The target was the transcriptional regulator ClgR, or possibly one domain of it.

Target sequence: MVLVRQEIGDVLRDFRLQKGRTLRQVASKASVALGYLSEVERGQKEASSEILASVAEALDTPISVIMHEVGDRIAVLEGLSTPSVPDSLPDDLVAEFDADMMVR

Starting nanobody, numbered sequentially along the chain: QVQLQESGGGLVQAGSSLRLACAATGSINSKLEVGWYRQAPGKQRGMVAIILSGDRKFYADSVKGRFTISRDNAKNTVYLQMNSLKPEDTATYYCHADAGDPSGEIDDDFDYWGQGTQVTVSS

Structure prediction before any mutation:
């Protein structure tokens, strides 16, 4: 399903931005083409398991942490959690990313 | 070709405010990932704030609550409002824009850096 590809890309982008990294910095460290990583983040390409591992390593983030976050976001889309009000998205998803001071 | 021009830096006393502006020439729009980075002497360049399309914002912990990033798409300009400035905020501030949708053929068209504007905060 196209939605899984999109959520993986969004999570990778969010983790990169939380670490204050540019796309060029991450692509270089992961040894992936810049344009390819851009397409992965935008959900336009499905990253292979090897590419996901290389990007996770470049982000200093265990792939299990990344996939857990993907699972959580997919659960929201499947109606398994609370943001159901169409006139606002809760800022708690943004606040979790803003609370990068939390030890994990 | 896109060029970024920072402005608004200067020498101010601790507790003061400054507003940096990053004006772009060329076709930078609301889909771009635009951010402010800073580099103090002897340190590596670090992220200060980033703004995405849809008004999502990311801040370094050291500036949360004091700095606000915003965008004016009509002026093709991104702002950094810096309040309650501290001496440790002293740095050269750089604007960075990521095209977010490269042609895939030319790396020079993917992201851009400005020349930097100096912010000095005295005690």
């Amino acid at each position: 399903m196209v939605l899984v590809r999109q959520e993986i890309g969004d999570v990778l982008r969010d983790f990169r931005l939380q670490k204050g990294r540019t796309l060029r910095q991450v692509a270089s460290k992961a040894s992936v083409a810049l344009g390819y990583l851009s397409e992965v983040e935008r959900g336009q390409k499905e990253a292979s398991s090897e590419i996901l591992a290389s990007v996770a390593e470049a982000l200093d983030t265990p792939i299990s942490v990344i996939m857990h976050e993907v699972g959580d976001r997919i659960a929201v889309l499947e109606g398994l959690s609370t943001p159901s009000v169409p006139d606002s998205l809760p800022d708690d998803l943004v606040a979790e990313f803003d609370a990068d001071m939390m030890v994990r | 070709q896109v060029q970024l021009q920072e402005s608004g830096g200067g020498l101010v006393q601790a507790g003061s405010s400054l507003r940096l502006a990053c004006a772009a020439t060329g076709s930078i729009n609301s889909k771009l990932e635009v951010g402010w980075y800073r580099q103090a002497p002897g340190k590596q360049r670090g992220m200060v704030a980033i703004i995405l399309s849809g008004d999502r914002k990311f801040y370094a912990d050291s500036v949360k609550g004091r700095f606000t990033i915003s965008r004016d798409n009509a002026k093709n300009t991104v702002y950094l409002q810096m309040n309650s400035l501290k001496p440790e905020d002293t740095a050269t501030y750089y604007c960075h824009a990521d095209a977010g949708d490269p042609s895939g053929e030319i790396d020079d068209d993917f992201d851009y850096w400005g020349q930097g504007t100096q912010v000095t905060v005295s005690s």

All structures and binding effects described here were computed, not measured.

## Variant 1

L52W, Y59H and P102W together appeared strongly detrimental to predicted binding. In the parent sequence, Leu52 of CDR2 rested against the target's Arg13 and Leu17, Tyr59 made no consistent contact, and Pro102 of CDR3 grazed the target's Arg42. The variant could not be placed reliably on ClgR. Tryptophan may have been too bulky at either site, and the starting sequence remained the parent.

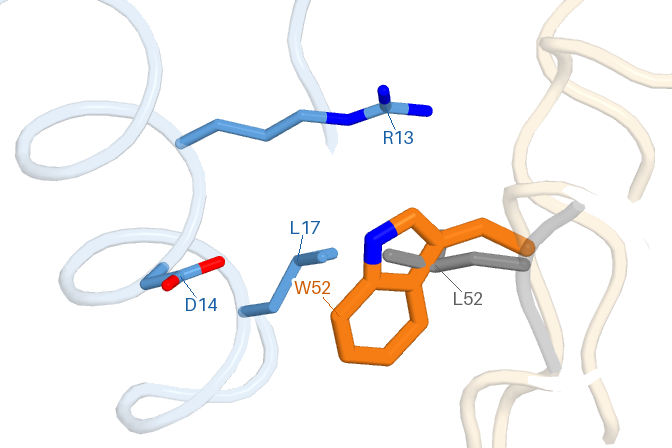
L52W overlaid on the parent's pose, with the old side chain gray, the new one orange, and target Arg13, Asp14 and Leu17 blue. These views use one predicted model apiece and draw its polar contacts as dashes; only those that persist from model to model count as bonds in the text.

## Variant 2

With I50Y, Y59W and D98N, the modelled grip on the target loosened sharply. Ile50 of CDR2 had offered a compact hydrophobic partner to the target's Leu17, while Asp98 of CDR3 only brushed its Leu23. No dependable pose emerged, so crowding by Tyr50 was only one possible cause. The mutations were discarded.

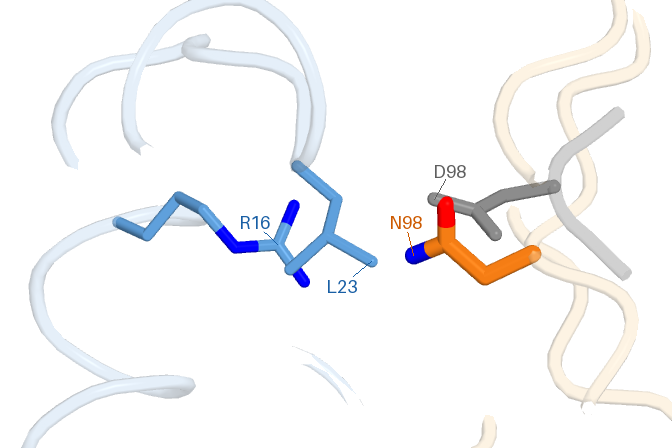
D98N beside target Arg16 and Leu23.

## Variant 3

I50L, P102S, D107P and F110W sent predicted binding far below that of the parent sequence, which was retained. In CDR3, Phe110 had nestled against the target's Leu23, Leu34 and Ser38, and the backbone of Asp107 had hydrogen-bonded to its Arg24. A larger ring and a backbone-constraining proline could have disturbed this arrangement, but the new pose was too uncertain to tell.

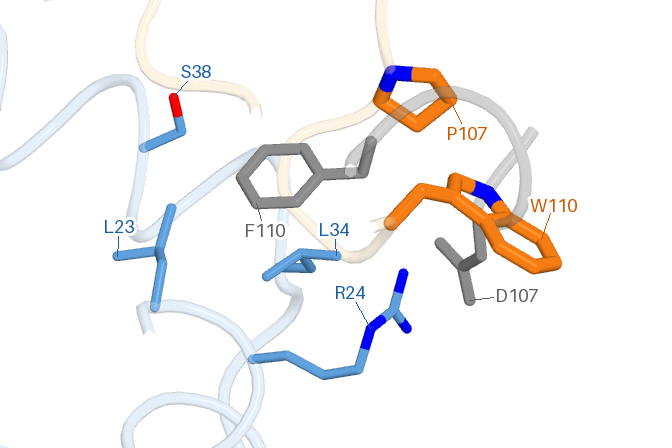
F110W and D107P overlaid on the parent's pose, near target Leu23, Arg24, Leu34 and Ser38.

## Variant 4

The combination of I50R, F58L, D98M and G100E appeared highly unfavorable in the prediction and was dropped. Phe58 of CDR2 had covered the target's Leu17 and Gln18, and the backbone of Gly100 in CDR3 had hydrogen-bonded to its Ser38 and Arg42. No trustworthy pose resulted. Putting a charge at position 50 while shrinking the aromatic side chain at 58 plausibly spoiled the hydrophobic cover over Leu17.

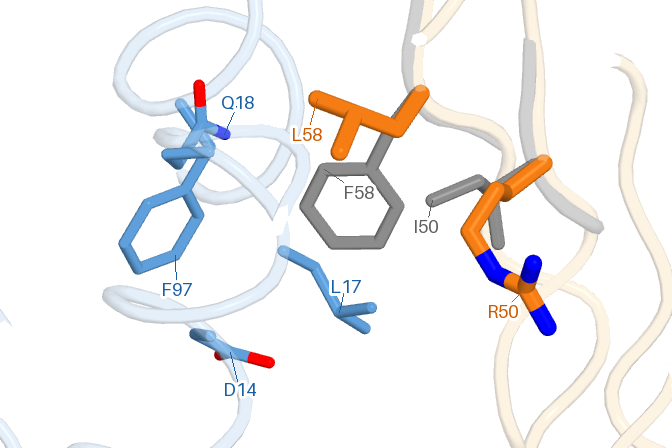
F58L and I50R overlaid on the parent's pose, around target Asp14, Leu17 and Gln18.

## Variant 5

The grip of the I50R, F58L, G100D and F110W variant was predicted to weaken greatly. It repeated the previous changes facing the target's Leu17, put another acid in place of Gly100, and enlarged the ring next to the target's Leu34. Its placement was again unreliable. The shared CDR2 pair was suspect but never tested alone, and the parent sequence stood.

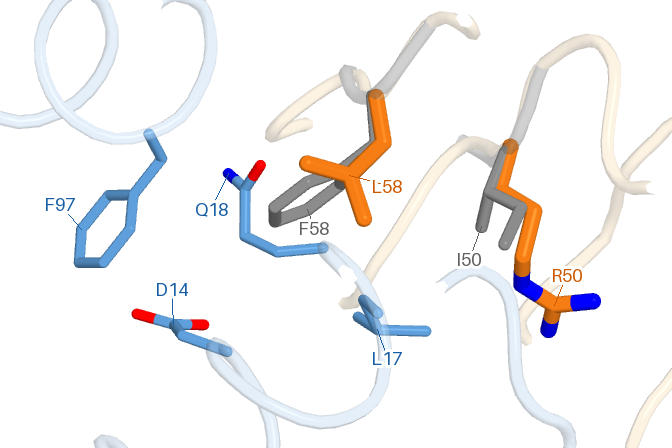
F58L and I50R overlaid on the parent's pose, facing target Leu17 and Gln18.

## Variant 6

L52V, F58I and G100K on the binder left computed binding well below the parent's and were not kept. Both CDR2 mutations stayed hydrophobic but shortened the reach toward the target's Leu17. Lys100 added a positive charge where glycine had bonded to the target's Arg42. Lost contact or repulsion might have contributed, though no credible pose was available to check.

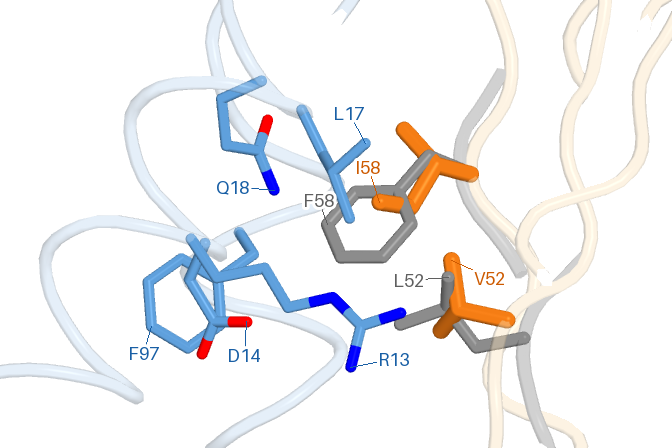
F58I and L52V overlaid on the parent's pose, near target Arg13, Leu17 and Gln18.

## Variant 7

R56K, F58W and D107L appeared detrimental to modelled binding and were set aside. Arg56 of CDR2 had formed a salt bridge with the target's Asp14. Lysine kept that positive charge and tryptophan kept position 58 aromatic, while leucine removed an acid near the target's Arg24. The pose was uncertain, leaving the loss unexplained.

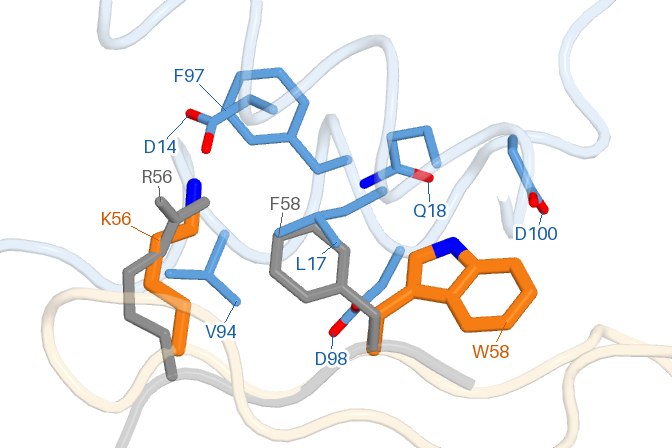
F58W and R56K overlaid on the parent's pose, beside target Asp14, Leu17 and Gln18.

## Variant 8

With L32D, L52T and D98E, the predicted grip tightened. The pose shifted, and position 32 of CDR1, previously without a stable contact, joined the interface: Asp32 formed a salt bridge with the target's Arg42 and a backbone hydrogen bond to its Arg13. Glu98 reached further than aspartate had, pairing with the target's Arg16, touching its Thr22 and Leu23, and hydrogen-bonding to the Leu23 backbone.

Thr52 only skimmed the target's Arg13 and Leu17, and the binder's Glu33 came near the like-charged target Glu41. Matching acids to arginines probably outweighed these costs. This variant became the parent sequence.

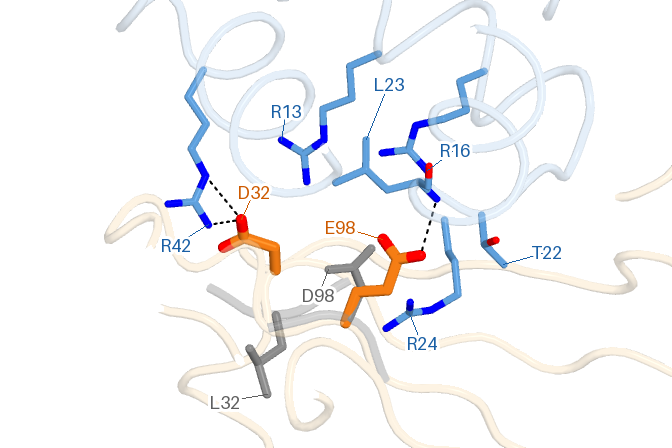
D98E and L32D among target Arg13, Arg16, Thr22, Leu23 and Arg42.

## Variant 9

D32E, G100L and D111R lowered predicted binding steeply relative to the new parent and were rejected. Glu32 formed its salt bridge with the target's Arg13 instead of Arg42. Leu100 gave up glycine's backbone hydrogen bonds and settled against the target's Leu23, Leu34 and Ser38, exactly the contacts that the binder's Phe110 lost, which suggested competition for one patch. Charge reversal at position 111 in CDR3 also erased a salt bridge with the target's Arg24.

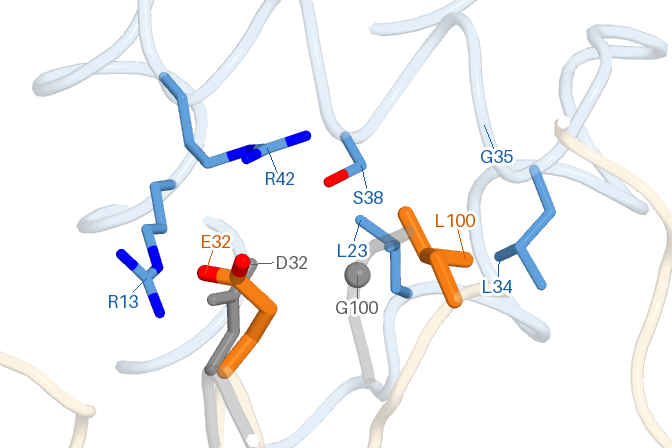
G100L and D32E, with the parent overlaid on the new pose, near target Arg13, Leu23, Leu34, Ser38 and Arg42.

## Variant 10

F58Y, E98L, G100P and D101P appeared strongly beneficial to predicted binding. Tyr58 preserved the ring's contact with the target's Leu17 and Gln18 and added a hydrogen bond to its Asp14, a natural job for the new hydroxyl. Leu98 surrendered glutamate's polar bonds but kept a hydrophobic contact with the target's Leu23.

Pro100 leaned on the target's Arg42 in place of glycine's hydrogen bonds, while Pro101 had no regular partner. The prolines may have stiffened CDR3, and in the shifted pose the binder's Phe110 also reached the target's Gly35. No single mutation could be credited, and all four entered the parent sequence.

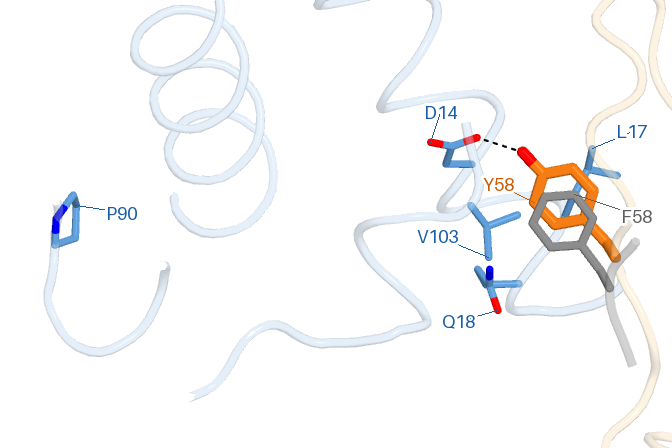
F58Y beside target Asp14, Leu17 and Gln18.

## Variant 11

For the T52W, Y58Q and D108W variant, the computed grip slackened drastically, so the parent was unchanged. Gln58 removed the ring lying over the target's Leu17. Asp108 of CDR3 had touched the target's Leu34 and made hydrogen bonds involving its own backbone with Arg24 and the target's backbone at Gly35. Tryptophan may have fitted poorly there or at position 52, but no reliable pose showed which.

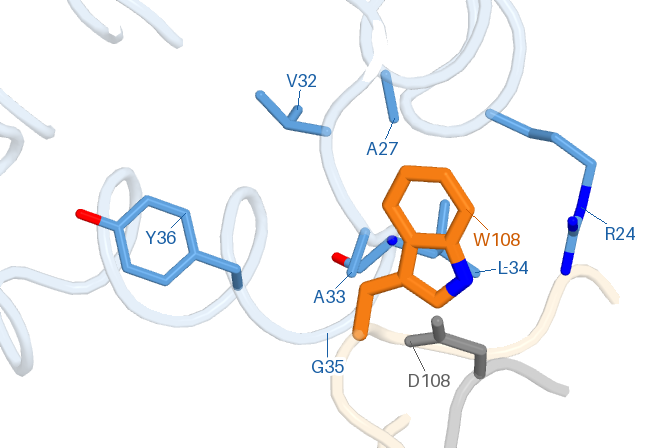
D108W overlaid on the parent's pose, near target Arg24, Leu34 and Gly35.

## Variant 12

H96T, P100D, S103Y and D107L, all in CDR3, put predicted binding far behind the parent's and were abandoned. His96 had rested on the target's Thr22 and Pro100 on its Arg42, whereas Ser103 and Asp107 had made only glancing contacts. The variant found no convincing pose. An acid near an arginine was evidently no guarantee of a gain, perhaps because loop shape mattered too.

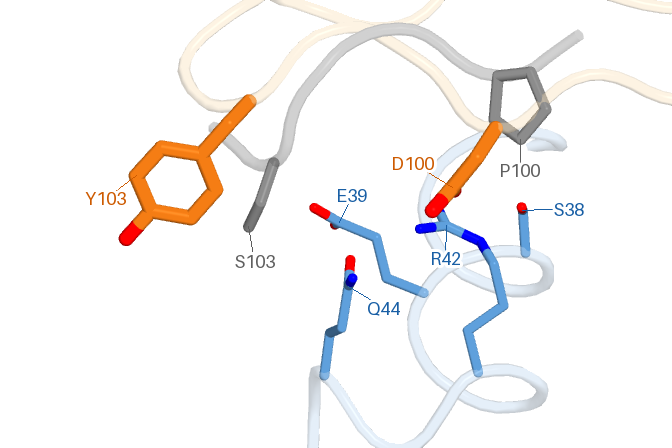
P100D and S103Y overlaid on the parent's pose, near target Ser38, Glu39, Arg42 and Gln44.

## Variant 13

N29S, K31L and S53N appeared to benefit modelled binding. Ser53 of CDR2 had scarcely reached the target's Arg13, but the longer Asn53 hydrogen-bonded to it. The CDR1 positions 29 and 31 had no lasting target contact before or after.

As the pose adjusted, the binder's Thr52 closed on Arg13 and its Pro101 met the target's Ser38 and Glu39, while Asp111 lost some contact with the target's Arg24 but kept the salt bridge. Asn53 offered the most direct explanation, although it was not isolated. All three mutations passed into the parent sequence.

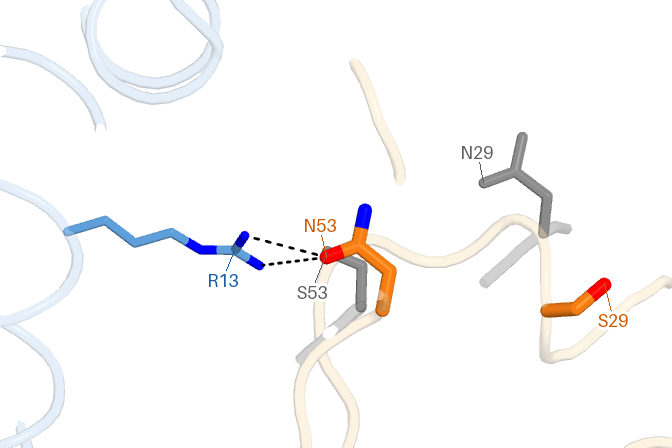
S53N and N29S, shown with target Arg13.

## Variant 14

With R56Y, Y58L and D108T, the expected grip became much looser. The binder's Arg56 now sat near the target's Arg73, so removing its charge might have relieved repulsion. However, Leu58 could not reproduce tyrosine's hydrogen bond to the target's Asp14, and Thr108 altered a residue touching its Arg24 and Leu34. The pose was unreliable, and the parent sequence stayed.

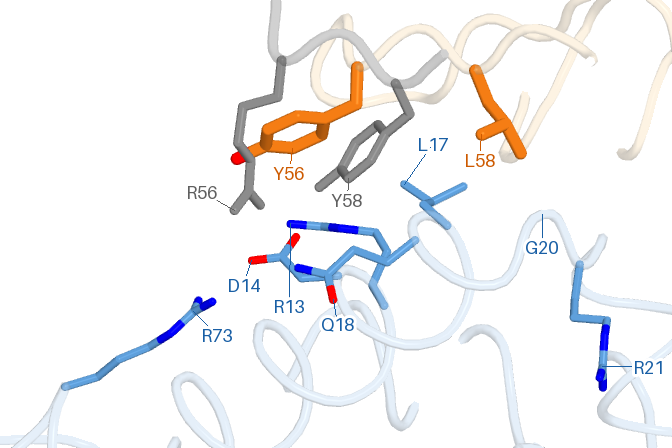
Y58L and R56Y near target Asp14, Leu17, Gln18 and Arg73.

## Variant 15

P101A, I106S and D108E left predicted binding about level with the parent's. Ala101 exchanged proline's contacts for one with the target's Gly35 and a backbone hydrogen bond to its Ser38. Position 106 in CDR3 stayed off the interface. Glu108 lost hold of the target's Arg24 and Leu34, but the binder's Asp109 gained a salt bridge with Arg24. Gains and losses seemed to cancel, and the mutations were not carried forward.

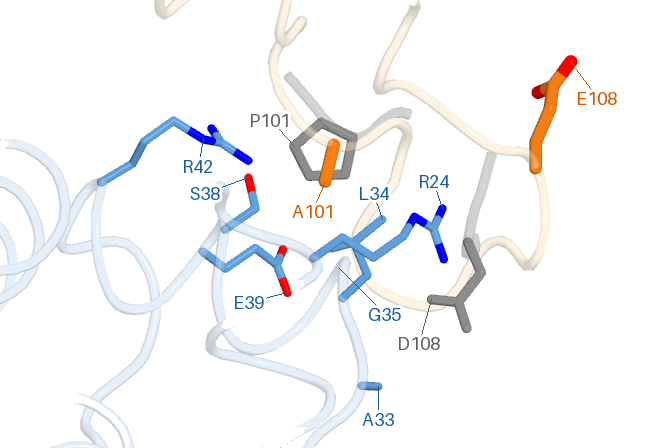
P101A and D108E near target Arg24, Leu34, Gly35, Ser38 and Glu39.

## Variant 16

Y58V, P100Y, D107R and D111Q appeared severely detrimental in the prediction and were discarded. Tyr100 made extensive new contacts, including hydrogen bonds to the target's Arg13 and Glu41. Yet the pose shifted, breaking the binder's Asp32 bridge to Arg42 and the contacts of its Thr52 and Asn53 with Arg13.

Val58 lost the hydrogen bond to the target's Asp14, Gln111 lost the salt bridge to its Arg24, and Arg107 found no partner. One well-connected side chain apparently could not repay so many losses.

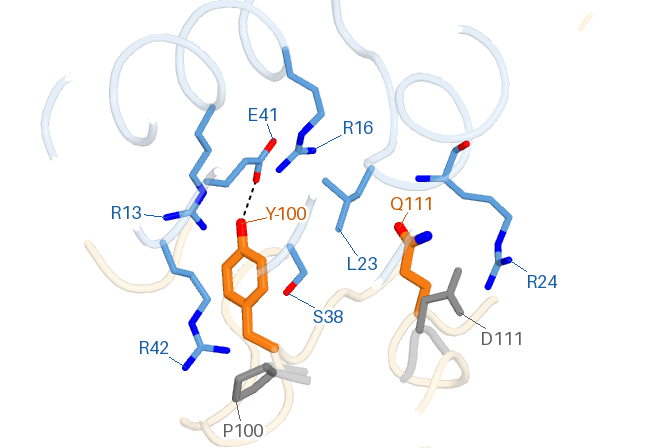
P100Y and D111Q among target Arg13, Arg24, Ser38, Glu41 and Arg42.

## Variant 17

The modelled grip of the I106N, D108W and D111E variant loosened. Glu111 kept the salt bridge to the target's Arg24 and added a hydrogen bond to its backbone, while Asn106 made only faint contacts. Trp108 lost aspartate's contacts with the target's Arg24 and Leu34, and the binder's His96 left the target's Thr22. These losses may together have tipped the balance, and the parent was kept.

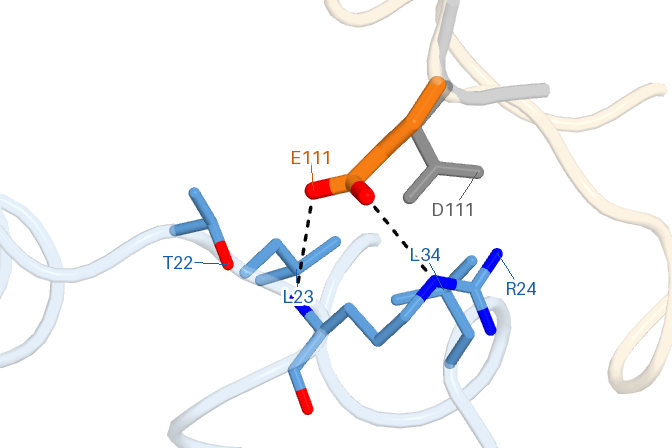
D111E near target Thr22, Leu23, Arg24 and Leu34.

## Variant 18

D32E, E33D and D108K brought predicted binding down heavily against the parent and were rejected. In CDR1, Glu32 still paired with the target's Arg42, and Asp33 preserved the salt bridges to its Arg13 and Arg16. Lys108 disengaged and the binder's Pro101 lost the target's Glu39, although Asp109 again picked up Arg24. A positive charge near that arginine may have hurt, but the contacts did not explain so large a fall.

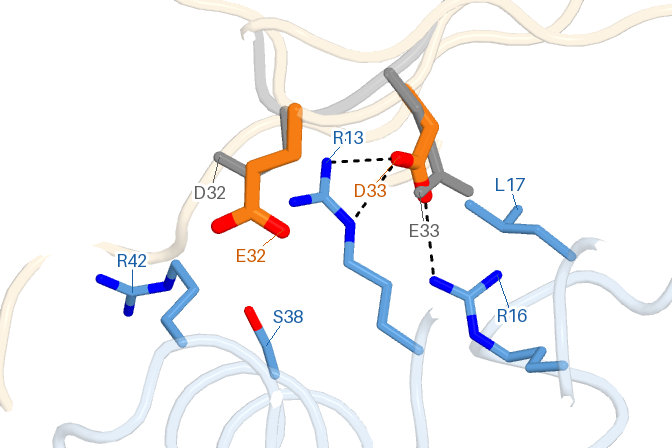
D32E and E33D beside target Arg13, Arg16, Leu17 and Arg42.

## Variant 19

D32E, I50Y, Y58H and D111Y appeared very damaging to computed binding and were not adopted. Tyr111 removed the acid paired with the target's Arg24, His58 replaced the tyrosine bonded to its Asp14, and Tyr50 added bulk where isoleucine had lightly touched its Leu17. Glu32 lengthened the partner of the target's Arg42. Without a dependable pose, these effects could not be separated.

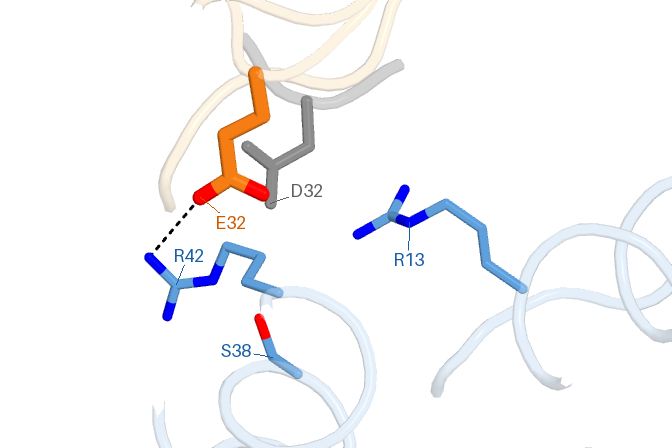
D32E near target Arg13, Ser38 and Arg42.

## What the predictions favor

Variant 13 was the best overall, combining N29S, K31L, L32D, L52T, S53N, F58Y, D98L, G100P and D101P. Its interface was modelled with confidence, and its predicted binding far exceeded that of the starting nanobody.

Final sequence: QVQLQESGGGLVQAGSSLRLACAATGSISSLDEVGWYRQAPGKQRGMVAIITNGDRKYYADSVKGRFTISRDNAKNTVYLQMNSLKPEDTATYYCHALAPPPSGEIDDDFDYWGQGTQVTVSS

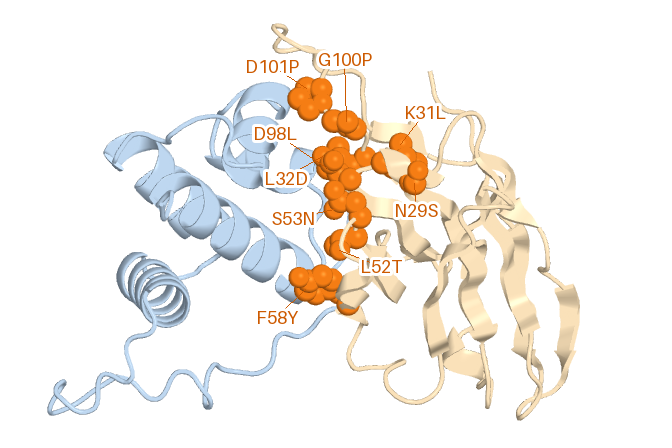
The final complex, with the target pale blue, the binder pale orange, and side chains that differ from the start as orange spheres.

The predictions favored acids facing ClgR's arginines: binder Asp32 for Arg42, Glu33 for Arg13 and Arg16, and Asp111 for Arg24. The modest polar side chains of Thr52 and Asn53 completed the contacts around Arg13.

Between these charges, the favored binder supplied rings and hydrophobic side chains. Tyr58 covered the target's Leu17 and Gln18 while bonding to Asp14, Leu98 met Leu23, and Phe110 lay against Leu34, Gly35 and Ser38. Binder His96 and framework Tyr37 contacted the target's Thr22, and framework Met47 its Gly20. The best CDR3 carried prolines at 100 and 101, although changes at 101 and 108 were tolerated in one variant.

The predictions disfavored variants that replaced Tyr58, removed the acid at 111, put tryptophan at 52, 108 or 110, or placed large or charged side chains at 50 or 100. Because mutations always came in groups, these warnings apply to the combinations tried, and none establishes the effect of a single residue.